Target, an SGNH hydrolase-type esterase domain-containing protein from Eubacteriales: MTGRILCLGDSLTYGFGLPRGLVWTALCAAQTGAELLGGGVNGNTTGGMLAVLPDLLVREHPDAVLLMGGTNDIAYGGDLAGARSNMGAMAHLIIAGGGLPLIGIPPGLRRPIRREWAELMPERAAELLAEYQSWLRRFAAAFRLPVLDFDRAFTRWGEEGLFQPDGLHPNAAGHCLMAETAAALIRSL

Starting binder, a 64-residue minibinder: MKKKYKDLSREEKQELFSENKKEFQEEYAALGGSINAIEFIERFIRKVMGDEAADEFVKKWDSI

Predicted complex (target, then binder):
């Protein structure tokens, strides 16, 4: 696929803490020639993503929408049920608008997290996020939707040296891995 | 005879979605965010894509 892809998400899509030319969406666009529209918002939840999606579908007419959200829902609210429901709803809005939903699997919480952020998380945030990742894979399988599995990409590399000191956000090397992972999926569509 | 959703071109699907966008947004906003989004989206699928598509959605969703 070399068309227009709306990348809807949170700080993991926005590329928190990095220059705009080094984020995975920019790198992936350069590698594939596809148009990747940046729709990440730092701190966003799946509810926030759902709120803006209908207008973006009409305005941008994307061929595909990469949905990657739920980390903030779970890490700060423990809201597994809401994140699941919102992701299902968004995928079907995209289908109804004639586009292809691509289901992004966010990286897990397997590293030490900066104290200030860790104190805001529910006790079992890492386990809840892992449960959510498993559900996203099953959801995508049930509806035959393509998966962009960043979590698997990071576990294959052991994650050392790929995240910023906060333990939450990928660094420049992590974004290179994300770009290569996304490029491989886009070329396969 | 009305075209089935599956027989619509991509452009026709985009127009149909655009025609129903505002009503979807108004209904969702009126609920104040208290309703499960998936229950609301089932009604939207039924209106825009038809009963068969909505029934299939429910079956697949329940199988997860």
């Amino acid at each position: 696929m070399t068309g227009r892809i709306l990348c809807l998400g949170d700080s993991l899509t926005y590329g928190f803490g990095l220059p705009r030319g080094l984020v995975w969406t920019a790198l992936c666009a350069a590698q594939t020639g596809a148009e990747l529209l940046g729709g990440g918002v730092n701190g966003n939840t799946t509810g926030g993503m759902l709120a803006v999606l209908p207008d973006l579908l009409v305005r941008e007419h994307p061929d595909a929408v990469l949905l990657m959200g739920g980390t903030n829902d779970i890490a700060y609210g423990g809201d597994l049920a809401g994140a699941r429901s919102n992701m299902g709803a968004m995928a079907h809005l995209i289908i109804a608008g004639g586009g292809l939903p691509l289901i992004g699997i966010p990286p897990g919480l397997r590293r030490p997290i900066r104290r200030e952020w860790a104190e805001l998380m529910p006790e079992r945030a890492a386990e809840l996020l892992a449960e959510y990742q498993s559900w996203l894979r099953r959801f995508a399988a049930a509806f035959r939707l393509p998966v962009l599995d960043f979590d698997r990409a990071f576990t294959r590399w052991g994650e050392e040296g790929l995240f910023q000191p906060d333990g939450l956000h990928p660094n420049a090397a992590g974004h290179c891995l994300m770009a290569e992972t996304a490029a491989a999926l886009i070329r396969s569509l | 005879m009305k075209k089935k959703y599956k027989d619509l071109s991509r452009e026709e699907k985009q127009e149909l979605f655009s025609e129903n966008k505002k009503e979807f947004q108004e209904e969702y906003a009126a609920l104040g965010g208290s309703i499960n989004a998936i229950e609301f989206i089932e009604r939207f699928i039924r209106k825009v894509m038809g009963d068969e598509a909505a029934d299939e959605f429910v079956k697949k969703w329940d199988s997860i």

The site was a largely apolar, helical face of the target, running from P54 and V58 across L93 and A96 to W135, F139 and F143, with D55, H61 and D63 along one edge. All structures and binding effects here were computed, not measured. Swapped positions are the binder's, and the residues they touch are the target's. Each trial modified the reference, the best design up to then, and its swaps were dropped unless noted.

Trial 1 swapped K to F at position 21, E to R at 56 and K to I at 60. K21 had touched P54 and V58 and paired with D55, E56 had no steady partner, and K60 lay against F143. Given these swaps, the model expected diminished binding. I60 added A142, but F21 kept only P54 and R56 sat near the target's R144. The lost salt bridge and charge repulsion may both have contributed.

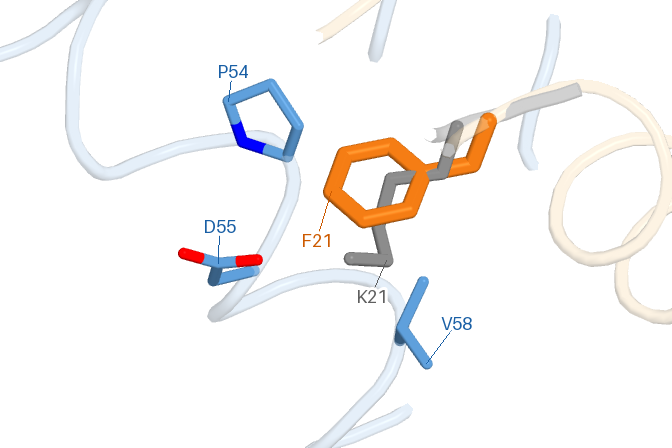
K to F at position 21, with the old side chain gray, the new one orange, and target residues P54, D55 and V58 blue. In every panel, a dashed line is a polar contact in that particular model; the text follows the consensus of the predictions, so the two can differ.

Trial 2 swapped F to L at position 17, K to Q at 21 and A to I at 37. F17 had filled the patch between P54, L57 and L93, K21 paired with D55, and A37's backbone hydrogen-bonded to S85. As I saw it, this was a large predicted loss. No reliable complex emerged, perhaps because central packing and a salt bridge were disturbed together.

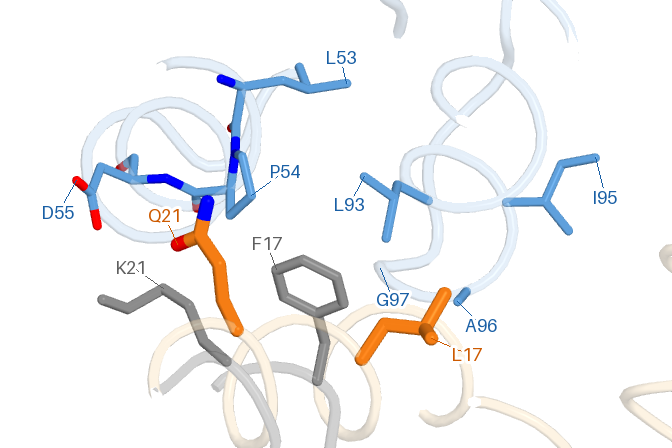
F to L at 17 and K to Q at 21, laid onto the earlier pose, near P54, D55 and L93.

Trial 3 swapped F to I at position 17, F to Q at 57 and I to M at 64. F17 had covered the central patch, F57 met H92 and F143, and I64 met W135, R138 and F139. Of note, predicted affinity weakened sharply. The binder moved, placing I17 on E119 and M64 on the target's F16 and G17. Altering apolar anchors at both ends probably unseated it.

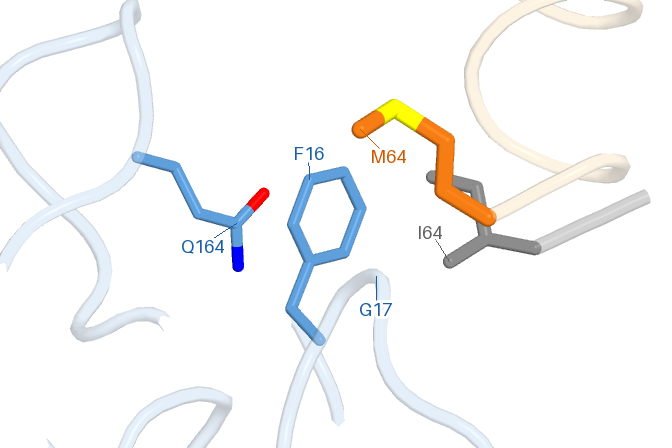
I to M at 64 near the target's F16, G17 and Q164, with the old binder laid onto the new pose.

Trial 4 swapped R to Y at position 10, F to I at 44 and M to F at 49. R10 had paired with D63 and hydrogen-bonded to the neighboring loop backbone, while F44 touched L93 and M49 touched A96. The model expected greatly diminished binding. It found no dependable placement, possibly because tyrosine could not replace arginine's charge.

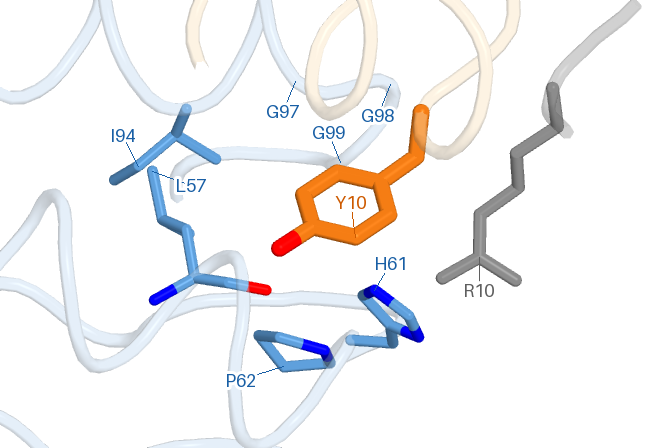
R to Y at 10, laid onto the earlier pose, near H61, P62 and G98.

Trial 5 swapped F to I at position 17, K to F at 21 and I to V at 41. F17 had occupied the central patch, K21 paired with D55, and I41 rested on A89 and L93. To my eye this was a predicted gain, and it became the reference. I17 held L93 and A96, V41 kept its partners, and F21 covered L50, A51 and P54. F21 had reached less in trial 1, so smaller neighbors may have let its ring settle.

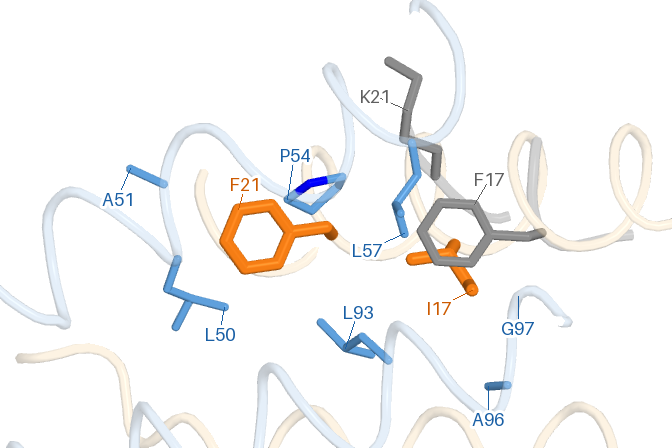
F to I at 17 and K to F at 21, near L50, P54 and L93.

Trial 6 swapped S to A at position 18, L to N at 31 and K to I at 60. S18 had touched P54 and hydrogen-bonded to D55, L31 had no steady partner, and K60 touched F143 and A142's backbone. Notably, predicted affinity improved, and this became the reference. A18 stayed on P54, I60 packed against A142 and F143, and N31 remained free. Apolar side chains plausibly suited these surfaces enough to offset the lost hydrogen bonds.

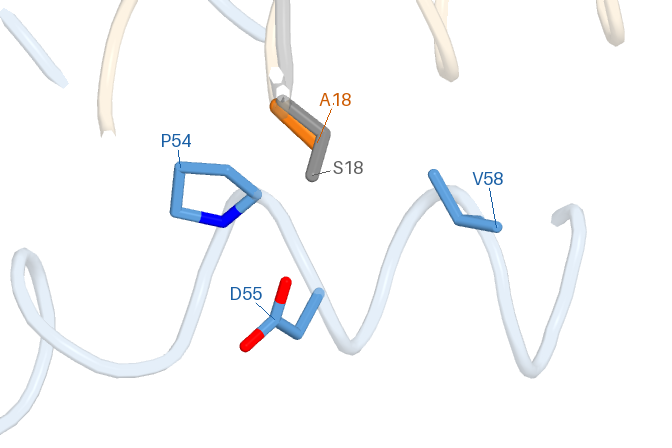
S to A at 18, near P54, D55 and V58.

Trial 7 swapped Y to F at position 5, E to K at 26 and D to N at 62. Only Y5 had steadily touched the target, packing on A96 and hydrogen-bonding to its backbone. The model expected essentially unaltered binding, so the reference stood. F5 kept the packing and the other two stayed free, suggesting the hydroxyl mattered little.

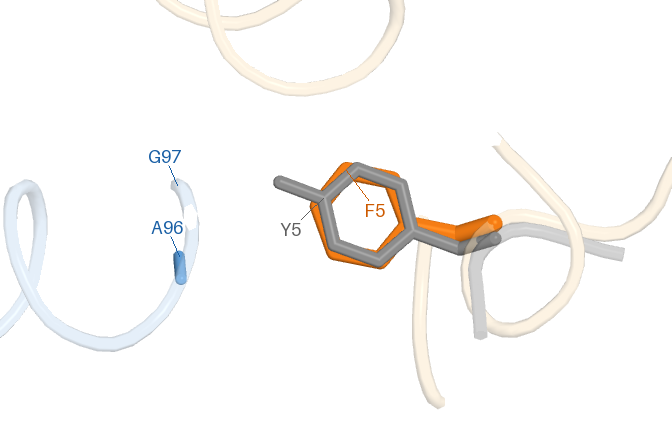
Y to F at 5, near A96 and G97.

Trial 8 swapped Y to F at position 5, Y to R at 28 and N to T at 36. Y5 had bonded to A96, Y28 by now had no steady partner, and N36 grazed S85. I read this as a predicted gain, and it became the reference. F5 lay on A96, R28 stayed free and T36 still grazed S85, so the contacts did not explain the improvement.

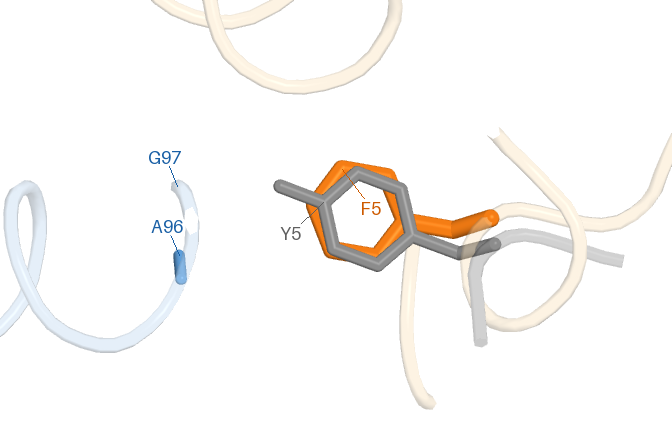
Y to F at 5, beside A96 and G97.

Trial 9 swapped A to W at position 37, F to L at 44 and W to D at 61. A37's backbone had bonded to S85, F44 brushed A96, and W61 spanned S85, G88, W135 and F139. Of note, predicted affinity fell steeply. The binder found no convincing position, perhaps because aspartate put a charge against an aromatic patch, or because W37 was too bulky.

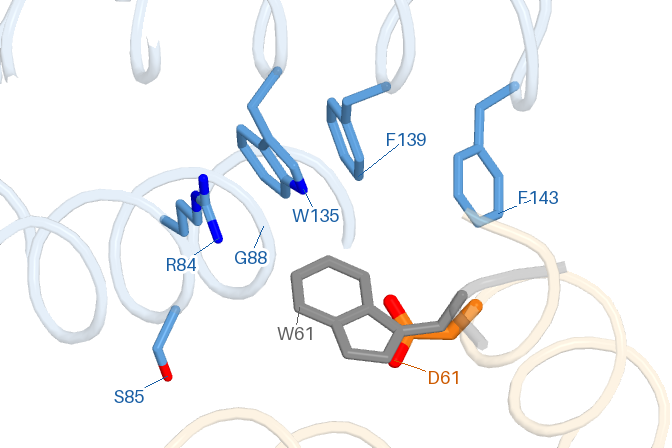
W to D at 61, near G88, W135 and F139.

Trial 10 swapped Q to M at position 25, A to L at 37 and I to M at 64. Q25 had grazed A51, A37 bonded to S85, and I64 reached from W135 to F143. The model expected diminished binding. M25 made no steady contact, and M64 lost A142 and F143. L37 gained L50, N86 and A89, but the backbone bonds from positions 37 and 38 to S85 disappeared, suggesting that its bulk displaced the helix.

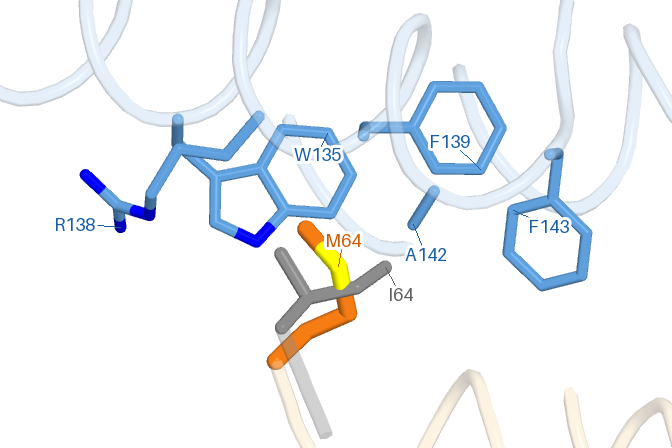
I to M at 64, near W135, F139 and F143.

Trial 11 swapped K to L at position 13, I to L at 17 and I to L at 38. K13 had brushed A96 and G97, I17 held L93 and A96, and I38 bonded to S85 and covered G88 and A89. In my view this was a large predicted loss. L13 met G97, but L17 kept only L93 and L38 only A89. Isoleucine's branching near the backbone may have fitted these spots better.

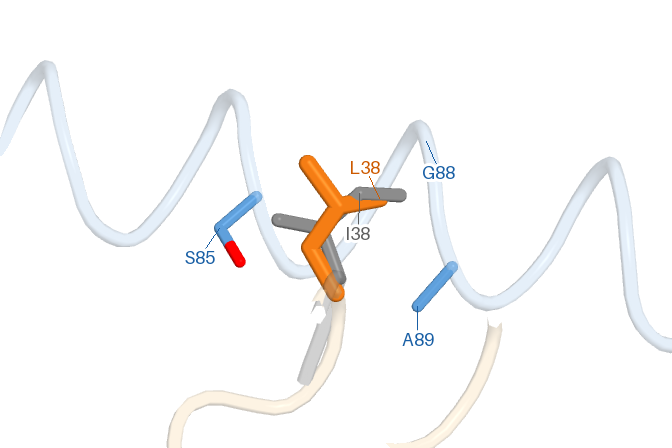
I to L at 38, near S85, G88 and A89.

Trial 12 swapped F to N at position 5, E to N at 15 and F to Y at 57. F5 had rested on A96, E15 on V58, and F57 on H92 and F143. Notably, predicted affinity weakened greatly. N5 traded packing for a hydrogen bond to A96's backbone, N15 only skimmed V58, and Y57 kept both partners. Reduced apolar cover or a poorly accommodated hydroxyl could have been responsible.

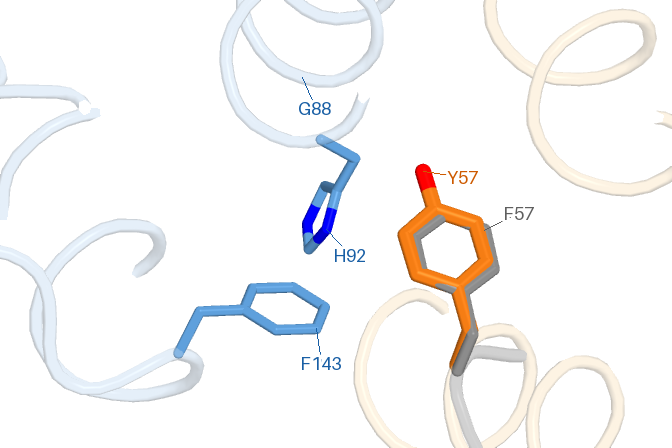
F to Y at 57, near G88, H92 and F143.

Trial 13 swapped E to P at position 11, I to L at 38 and F to Y at 57. E11 had touched H61, I38 covered S85, G88 and A89, and F57 met H92 and F143. The model expected diminished binding. P11 and Y57 kept their partners, while L38 retained just its backbone bond. Lost packing was a likely cause, though proline may also have strained the first helix.

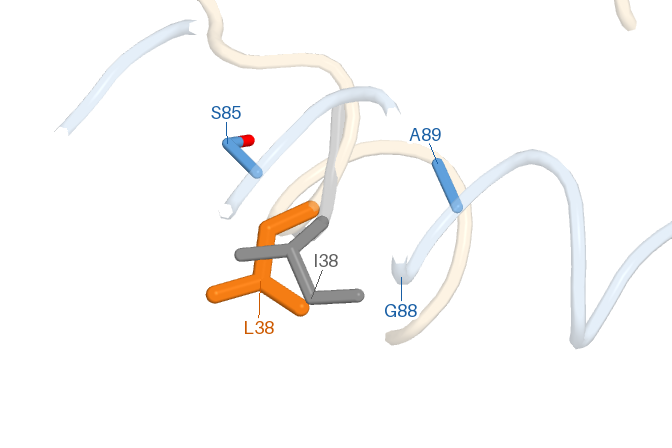
I to L at 38, beside S85, G88 and A89.

Trial 14 swapped I to F at position 17, F to I at 21 and I to R at 60. I17 had held L93 and A96, F21 covered L50, A51 and P54, and I60 met A142 and F143. I counted this a predicted loss. F17 regained its broad footprint, but I21 reached only P54, and R60, though bonded to A142's backbone, approached the target's R144. The ring may have been more useful at 21, and repulsion may have added a cost.

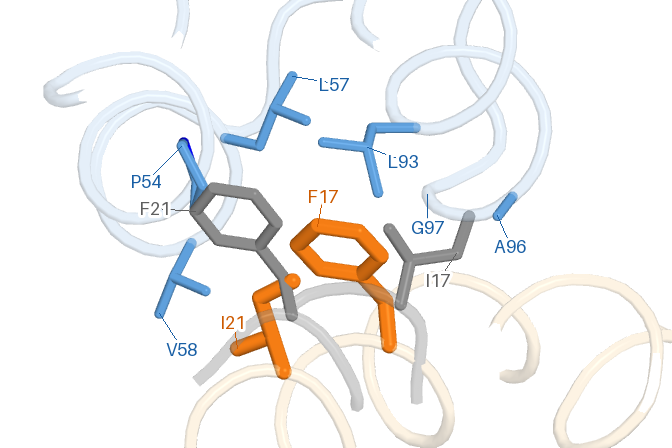
I to F at 17 and F to I at 21, near P54, L57 and L93, with the old binder laid onto the new pose.

Trial 15 swapped F to L at position 21, A to G at 37 and I to T at 38. F21 had covered L50, A51 and P54, A37 and I38 bonded to S85, and I38 also covered G88 and A89. Of note, predicted affinity dropped sharply. L21 exchanged A51 for L93, G37 lost its bond, and T38 kept only S85. Smaller residues probably loosened the start of the second helix.

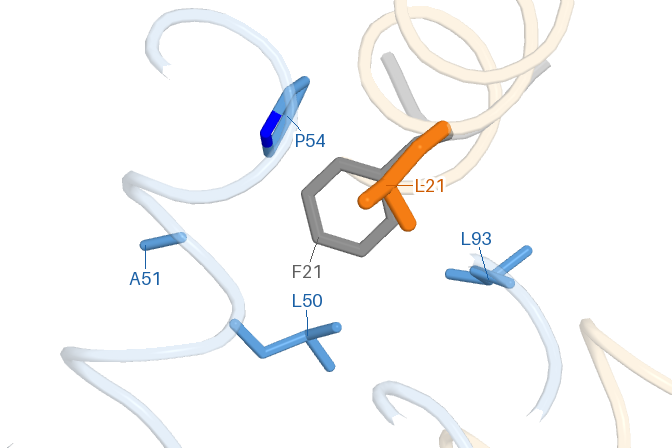
F to L at 21, near L50, A51, P54 and L93.

Trial 16 swapped I to L at position 17, F to T at 40 and M to E at 49. I17 had held L93 and A96, F40 touched L93, and M49 brushed A96. The model expected greatly diminished binding. L17 kept both partners, but T40 and E49 made no steady contact. These polar replacements may have uncovered L93 and weakened the binder's own core.

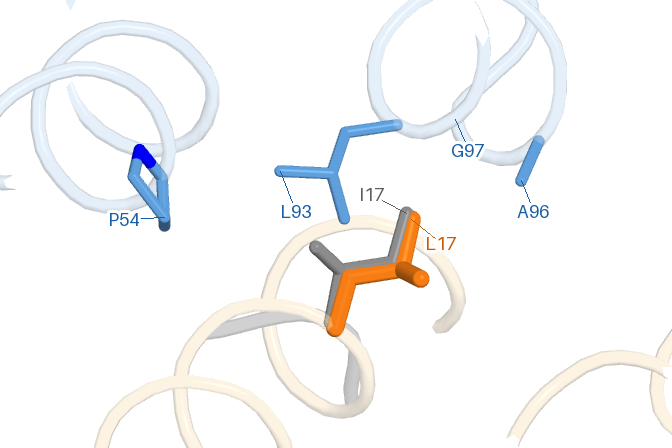
I to L at 17, near P54, L93 and A96.

Trial 17 swapped E to R at position 15, F to H at 21 and I to R at 60. E15 had touched V58, F21 covered L50, A51 and P54, and I60 met A142 and F143. As I saw it, this was a predicted loss. R15 only skimmed V58, H21 hydrogen-bonded to L50's backbone but lost A51, and R60 again neared R144. The new bond apparently could not offset thinner packing and repulsion.

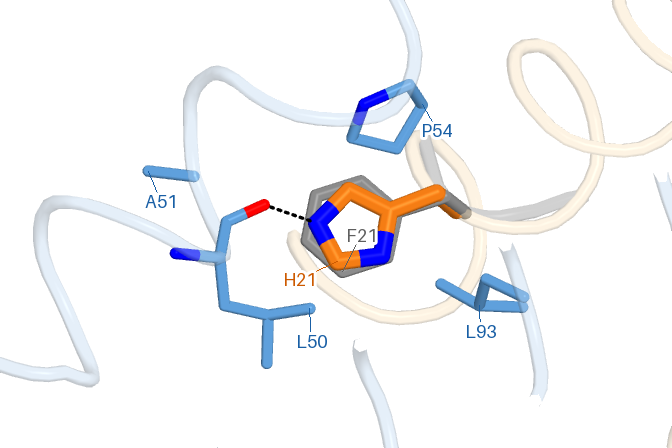
F to H at 21, near L50, A51 and P54.

The best design came from trial 8 and carried the swaps of trials 5, 6 and 8. Its predicted binding was far better than the starting design's, with a confidently modelled interface.

Final binder: MKKKFKDLSREEKQELIAENFKEFQEERAANGGSITAIEFVERFIRKVMGDEAADEFVKIWDSI

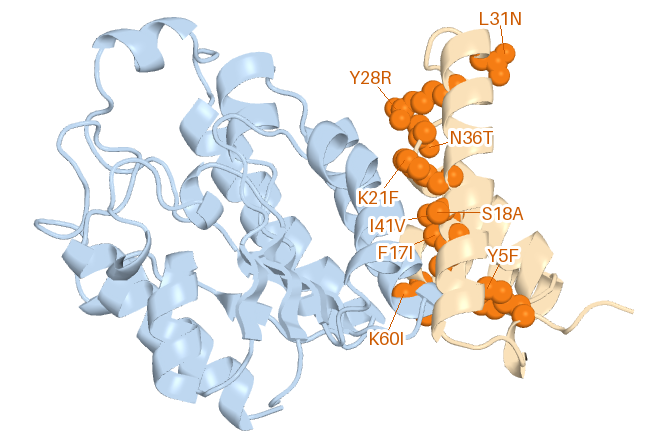
The final complex, with the target pale blue, the binder pale orange, and side chains that differ from the start as orange spheres.

The predictions favored close apolar packing across this target, though swaps always came in groups and no residue's share was isolated. On the binder's first helix, they favored I17 on L93 and A96, a small A18 on P54, and an aromatic F21 over L50 and A51, with R10 and Q14 supplying polar contacts around the target's H61 and D63. On the second, they favored a small A37 and a branched I38 with their backbones bonded to S85, and F40 and V41 on L93. Near the C-terminus, F57, I60, W61 and I64 covered the target's aromatic patch. They disfavored designs with arginine near the target's R144, leucine at 17 or 38, tyrosine at 57, bulk or glycine at 37, or polar replacements for the apolar anchors.